# An antibody Fv against an Elusimicrobiota acylphosphatase

Target acylphosphatase: MRLSFRISGRVQGVGYRWFVKEAAAKHAVAGWVRNALDGAVEGEAQGGVPALDSFLKEIKSGHPWAEVQEAETQEMLDSQTAEKDFHIKPTA

Starting Fv: VH: EVQLVESGGGLVQPGGSLRLSCAASGFTSKFPVTHWVRQAPGKGLEWVARINDYFGTKNYADSVKGRFTISADTSKNTAYLQMNSLRAEDTAVYYCARPDHLISFHLLDYWGQGTLVTVSS VL: DIQMTQSPSSLSASVGDRVTITCRASQDIDDDLAWYQQKPGKAPKLLIYSADNLESGVPSRFSGSGSGTDFTLTISSLQPEDFATYYCQQAFDLPVTFGQGTKVEIK

Predicted complex (target, then binder):
Amino acid sequence: MRLSFRISGRVQGVGYRWFVKEAAAKHAVAGWVRNALDGAVEGEAQGGVPALDSFLKEIKSGHPWAEVQEAETQEMLDSQTAEKDFHIKPTA
Amino acid sequence: EVQLVESGGGLVQPGGSLRLSCAASGFTSKFPVTHWVRQAPGKGLEWVARINDYFGTKNYADSVKGRFTISADTSKNTAYLQMNSLRAEDTAVYYCARPDHLISFHLLDYWGQGTLVTVSS
Amino acid sequence: DIQMTQSPSSLSASVGDRVTITCRASQDIDDDLAWYQQKPGKAPKLLIYSADNLESGVPSRFSGSGSGTDFTLTISSLQPEDFATYYCQQAFDLPVTFGQGTKVEIK
């Protein structure tokens, strides 16, 4: 299963992308994350449904200094299976 | 006062082992991330390994993967680098370093003074 | 792996000179670039983080600039205590990588 996600709130400048990458490694989730120009953090995550659920739960509430206000997810149809791990992409 | 103190360096023969320690004090960070960075005599800085004790994640440079193991004991606020199958090219001063900035876990704000490892016949 | 190429490898300068050191990343790293100063026999010291932010206690004659792949450290008026080796480091992804260093020497 592959999901797109977008996290709004006080999520940039607090080490949040690294927190997301570490959580992905813990839960065996592949994909990517980046800062968006409007202040959100966005990305794509791929894994088994239980792994994705655990990953999303941790990034929504686990960071001690991030203030997640909204988390949007959408299942991706016809997704490319490309990543073997989880990485940070440049801001776009 | 924030302080990092390395120990455990010394002279060892090729193929031998050493265990380095990095004792930390004065940190208030909830994400205990520790890095090891080495510097061969007259050479530049080379990242070796890091551990995030909160997530249990570890990463190694390709040059040491399979030979070195990083670990941490949170109750002692100490990180360790177990170095096995040592080679002459592992000869270096080994620094431990920790971030303090919330911007990145790989921004190395604090450094110890280093411990010398010499691998020689 | 992200390679960091630093230029020049060494330079000679006089007190009062303006010194410029460059660092190039093999891929876009946003502004996740740090600069360190190292004096002989000492551990490195963080000078600049996020490409252009001075670490607390660092003199204002130090400045950084750049984003993406090309970054610059500038010392506007070199002082005697600034003769050292300088390293850039990307903090964008693992493995952590450093430039090879720039030794700033007395002319």

The site centered on a target helix bearing Arg17, Trp18, Phe19, Lys21 and Glu22, flanked by loops carrying Gly15, Trp65 and Pro90. Numbering is sequential along each chain, and antibody residues are marked heavy-chain or light-chain. All structures and binding outcomes were computed rather than measured. Each mutant was built from, and compared with, the best design so far, called the reference.

## The flanking loops and the helix's charges

The first mutant had arginine in place of heavy-chain Leu102, which lay against target Trp65 and shared a backbone hydrogen bond with target Gly15. This left the Fv an about equally good predicted binder, and leucine stayed. Arginine lost the hydrogen bond but still met Trp65, perhaps through its aliphatic stem.

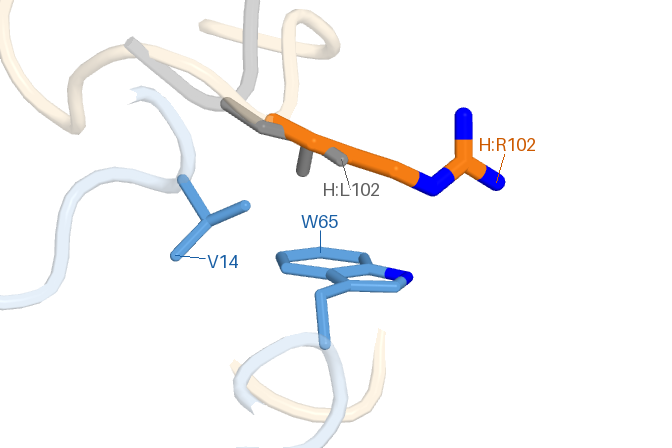
Arginine (orange) in place of heavy-chain Leu102 (gray), with target Val14 and Trp65 (blue). Throughout, dashed lines are the polar contacts of just the one model drawn; the text goes by what most predictions agree on, which may be fewer bonds.

Next came lysine in place of heavy-chain Phe31 and glutamate in place of light-chain Asp30. The phenylalanine had touched target Phe19, Pro64 and Trp65; the aspartate had paired with target Arg17, touched Pro90 and hydrogen-bonded to Thr91. Next to the reference, this mutant was predicted to bind far worse. No reliable structure emerged, but charge in a hydrophobic patch or an overlong acid could have been responsible.

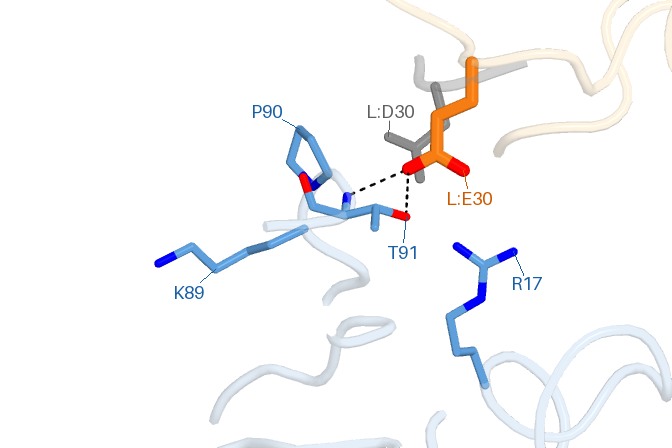
Glutamate in place of light-chain Asp30, with target Arg17, Pro90 and Thr91.

Glutamine was tried in place of heavy-chain Tyr54, which only grazed target Phe19, Glu58 and Gly62. The mutation was unfavorable for predicted binding. Glutamine found no lasting contact, suggesting that even a peripheral ring contributed something.

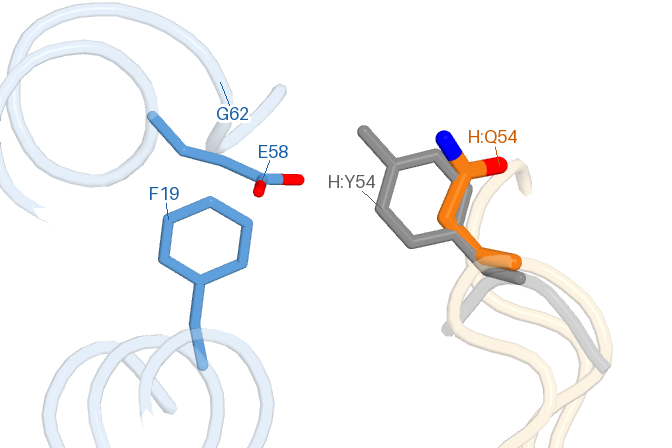
Glutamine in place of heavy-chain Tyr54, with target Phe19, Glu58 and Gly62.

Another mutant combined tyrosine in place of heavy-chain Asn52, leucine in place of heavy-chain Ile103 and asparagine in place of light-chain Asp30. On the target, the original residues had respectively touched Glu22, brushed Gly13 and Gly15, and engaged Arg17, Pro90 and Thr91. Together the mutations made a far weaker predicted binder. It could not be placed with confidence, so a lost salt bridge and crowding near Glu22 remained conjectures.

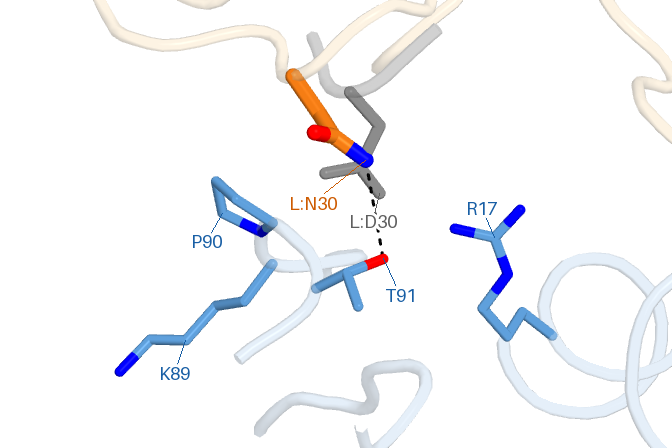
Asparagine in place of light-chain Asp30, with target Arg17, Pro90 and Thr91.

Tyrosine in place of heavy-chain Phe55 came with serine in place of light-chain Asp32. The ring had rested on target Phe19, Glu22, Ala23, Lys26 and Glu58, and the acid had formed another salt bridge to target Arg17. This mutant was expected to bind much less well than the reference. Its binding geometry was uncertain; burying a hydroxyl or removing the charge might each have been costly.

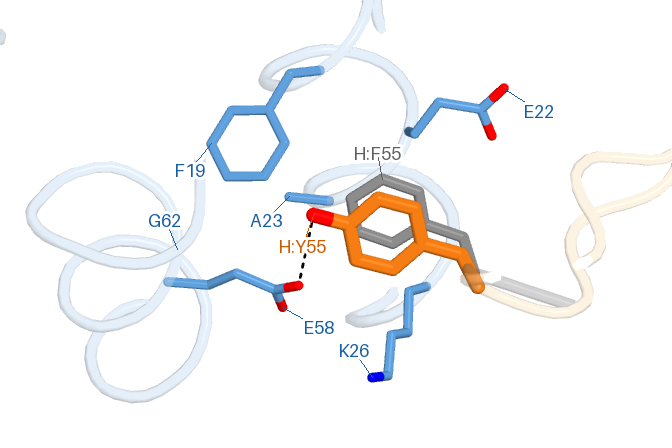
Tyrosine in place of heavy-chain Phe55, with target Phe19, Glu22, Ala23, Lys26 and Glu58.

## Around target Trp18 and Trp65

Tyrosine was put in place of heavy-chain His106, which lay against target Trp18. This was favorable for predicted binding, and the mutant became the reference. Tyrosine kept the contact, its larger ring plausibly suiting the indole better. Elsewhere, heavy-chain Thr57 reached target Ala25, and light-chain Asp93 met target Ile88 and hydrogen-bonded to its backbone.

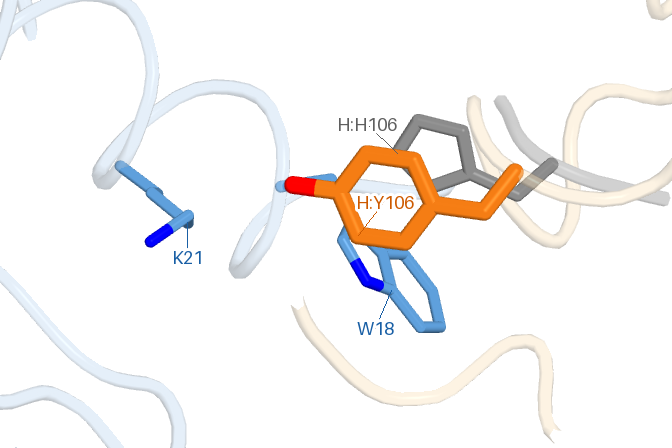
Tyrosine in place of heavy-chain His106, with target Trp18 and Lys21.

The next mutant carried histidine in place of heavy-chain Phe31, valine in place of heavy-chain Leu102 and isoleucine in place of light-chain Asp93. The heavy-chain pair had covered the patch around target Trp65, while the aspartate had contacted target Ile88 and formed a salt bridge with Lys21. The result was a far weaker computed binder, with no dependable structure. Reduced hydrophobic cover and the missing charge were both plausible causes.

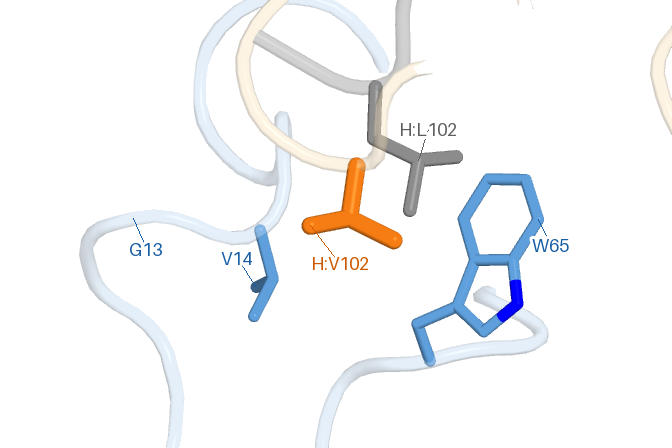
Valine in place of heavy-chain Leu102, with target Gly13, Val14 and Trp65.

Serine in place of heavy-chain Thr57 was paired with arginine in place of heavy-chain Leu102. Threonine had hydrogen-bonded to target Glu22 and touched Ala25; leucine had met target Gly15 and Trp65. The mutant was predicted to bind about as well as the reference, which was retained. The Glu22 bond and Trp65 contact survived. Gains elsewhere, including a hydrogen bond from heavy-chain Tyr54 to target Glu58, may have offset losses at target Gly15, Lys21, Ala25 and Ile88.

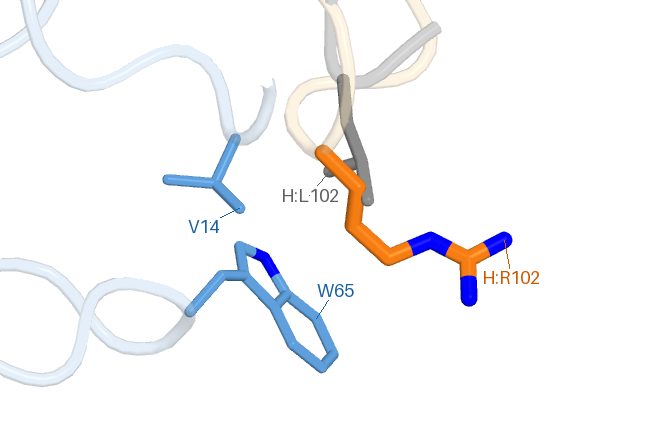
Arginine in place of heavy-chain Leu102, with target Val14 and Trp65.

Arginine in place of heavy-chain Leu102 was then combined with tyrosine in place of light-chain Ala91. Leucine had the same partners as before, and alanine scarcely reached target Trp18. The pair was strongly favorable for predicted binding, and both entered the reference. Arginine touched target Trp65, while tyrosine lay against Trp18 and hydrogen-bonded to it through its own backbone. Heavy-chain Tyr106 also gained contact with target Lys21 and a hydrogen bond to Glu22. Since arginine had earlier been neutral, fuller enclosure of Trp18 seemed the likelier explanation, although the light-chain mutation was never tested alone.

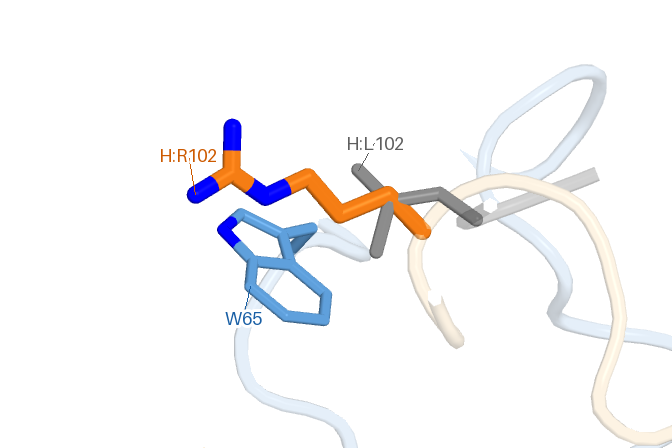
Arginine in place of heavy-chain Leu102, with target Trp65.

## Target Glu22 and the periphery

Three heavy-chain mutations followed: serine in place of Thr57, leucine in place of Arg102 and tyrosine in place of Phe105. On the target, threonine had engaged Glu22, Ala25 and Lys26, arginine Trp65, and phenylalanine Trp18, Phe19 and Glu22. They left the Fv a much weaker predicted binder. The replacements kept those partners except Ala25 and Lys26, but heavy-chain Tyr106 lost its hold on target Lys21 and Glu22, and light-chain Tyr91 its hydrogen bond to Trp18. This suggested a wider disturbance, attributable to no single mutation.

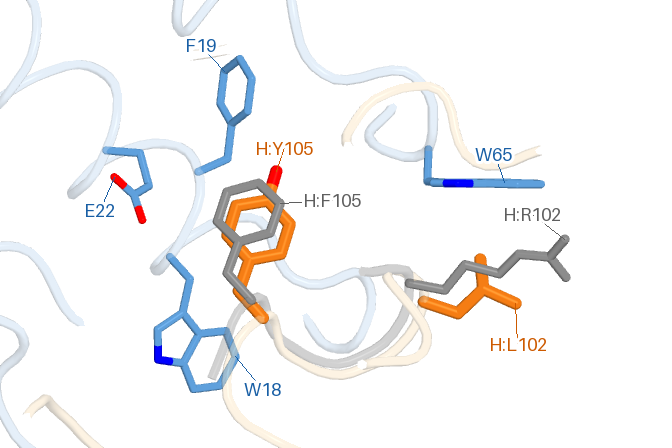
Tyrosine and leucine in place of heavy-chain Phe105 and Arg102, with target Trp18, Phe19, Glu22 and Trp65.

Aspartate in place of heavy-chain Ser29 and isoleucine in place of heavy-chain Val33 altered residues with no persistent target contact. Next to the reference, the mutant was modelled to bind about equally well, and it was not kept. Neither new side chain engaged the target, which probably explained the indifference despite added contacts elsewhere.

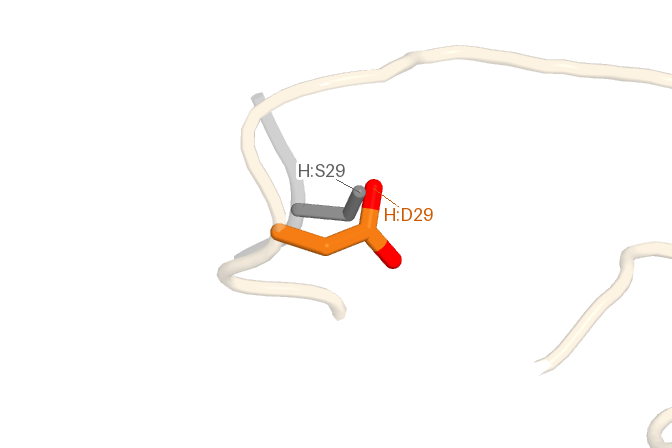
Aspartate in place of heavy-chain Ser29, with no target residue near enough to show.

Lysine in place of heavy-chain Asn52 accompanied isoleucine in place of light-chain Phe92. Asparagine had skimmed target Glu22; phenylalanine had covered target Ile88, Lys89 and Pro90, its backbone hydrogen-bonding to Trp18. The combination was highly unfavorable for computed binding. No trustworthy complex resulted, but isoleucine may have covered too little surface, or lysine may have repelled heavy-chain Arg50, the salt-bridge partner of target Glu22.

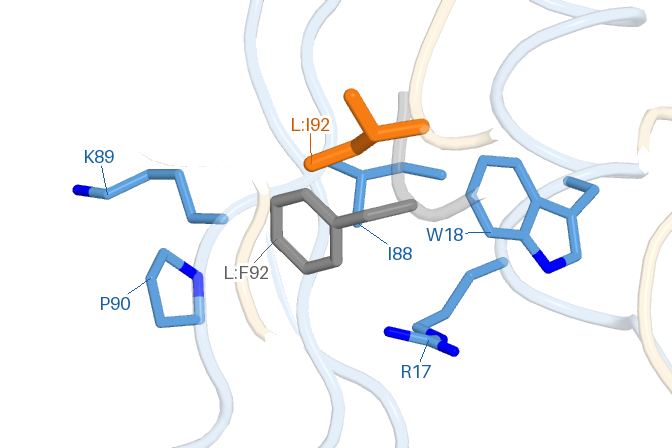
Isoleucine in place of light-chain Phe92, with target Trp18, Ile88, Lys89 and Pro90.

Serine in place of heavy-chain Thr57 was next tested alone, at the contact with target Glu22, Ala25 and Lys26. It made the Fv a weaker predicted binder. Serine held only the Glu22 hydrogen bond, and heavy-chain Tyr106 again lost its own bond to that glutamate. Threonine's methyl group may have steadied this network, which had been less developed when serine was tolerated earlier.

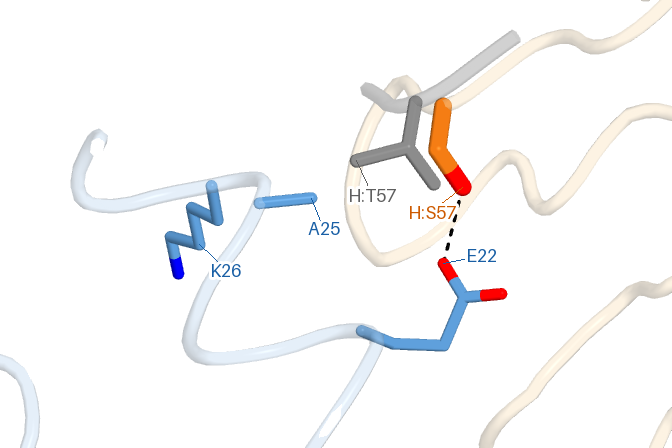
Serine in place of heavy-chain Thr57, with target Glu22, Ala25 and Lys26.

## The target's Pro64–Trp65 loop

Isoleucine in place of heavy-chain Phe31 came with proline in place of heavy-chain His101. In the reference, phenylalanine touched target Phe19 and Pro64, and histidine target Trp65. The mutant was expected to bind about equally well, and the reference stood. Both replacements kept those contacts, and isoleucine also reached Trp65, suggesting that an aliphatic side chain could serve here.

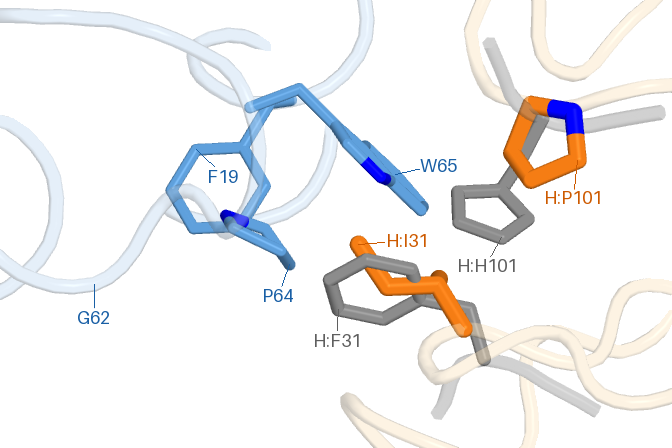
Isoleucine and proline in place of heavy-chain Phe31 and His101, with target Phe19, Pro64 and Trp65.

Another heavy-chain mutant had aspartate in place of Ser29, proline in place of His101 and phenylalanine in place of Arg102. Serine had lacked a steady partner, while the other two had touched target Trp65. The set was favorable for predicted binding and became the reference. Aspartate stayed clear of the target, and proline met Trp65. Phenylalanine lay against target Val14 and Trp65 and restored the backbone bond to Gly15, while heavy-chain Lys30 reached target Pro64. The new ring offered a plausible explanation, since its companions had appeared in neutral mutants, but its effect was not isolated.

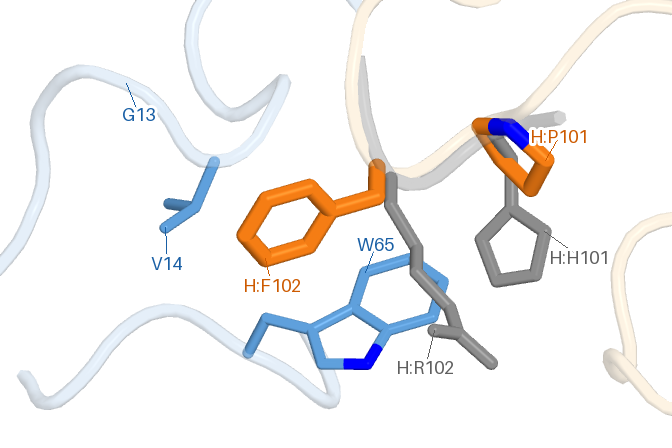
Phenylalanine and proline in place of heavy-chain Arg102 and His101, with target Gly13, Val14 and Trp65.

## The whole interface

This mutant was the best overall, predicted to bind far better than the starting Fv through a confidently modelled interface. It carried heavy-chain Asp29, Pro101, Phe102 and Tyr106, and light-chain Tyr91.

Final Fv: VH: EVQLVESGGGLVQPGGSLRLSCAASGFTDKFPVTHWVRQAPGKGLEWVARINDYFGTKNYADSVKGRFTISADTSKNTAYLQMNSLRAEDTAVYYCARPDPFISFYLLDYWGQGTLVTVSS VL: DIQMTQSPSSLSASVGDRVTITCRASQDIDDDLAWYQQKPGKAPKLLIYSADNLESGVPSRFSGSGSGTDFTLTISSLQPEDFATYYCQQYFDLPVTFGQGTKVEIK

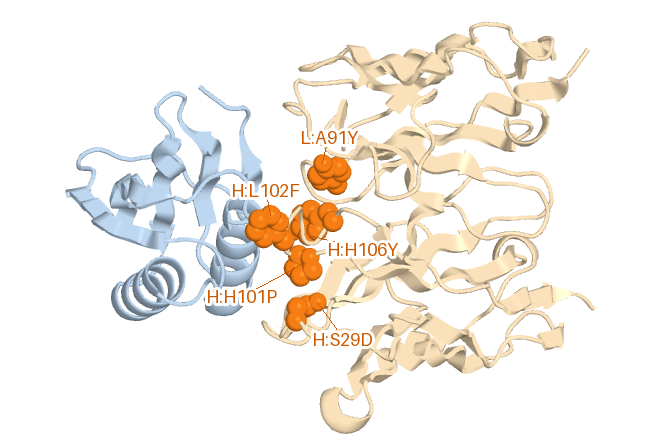
The final complex, with the target pale blue, the Fv pale orange and side chains that differ from the start as orange spheres.

The predictions favored aromatic cover for the target's tryptophans: heavy-chain Phe105 and Tyr106 with light-chain Tyr91 around Trp18, and heavy-chain Phe102 against Trp65, supported by a hydrophobic residue at heavy-chain position 31. Heavy-chain Phe55 covered the helix, and light-chain Phe92 the target's Ile88–Pro90 stretch. The favored designs also matched the helix's charges, with light-chain Asp30 and Asp32 at target Arg17, light-chain Asp93 at target Lys21, and heavy-chain Arg50 at target Glu22, which took further hydrogen bonds from heavy-chain Thr57 and Tyr106.

The predictions argued against glutamine in place of heavy-chain Tyr54 and, once the Glu22 network had formed, serine in place of heavy-chain Thr57. More tentatively, because the mutations came in groups, they disfavored altering those light-chain acids or light-chain Phe92, and, in the heavy chain, making position 31 polar, enlarging Asn52 or adding hydroxyls to Phe55 or Phe105.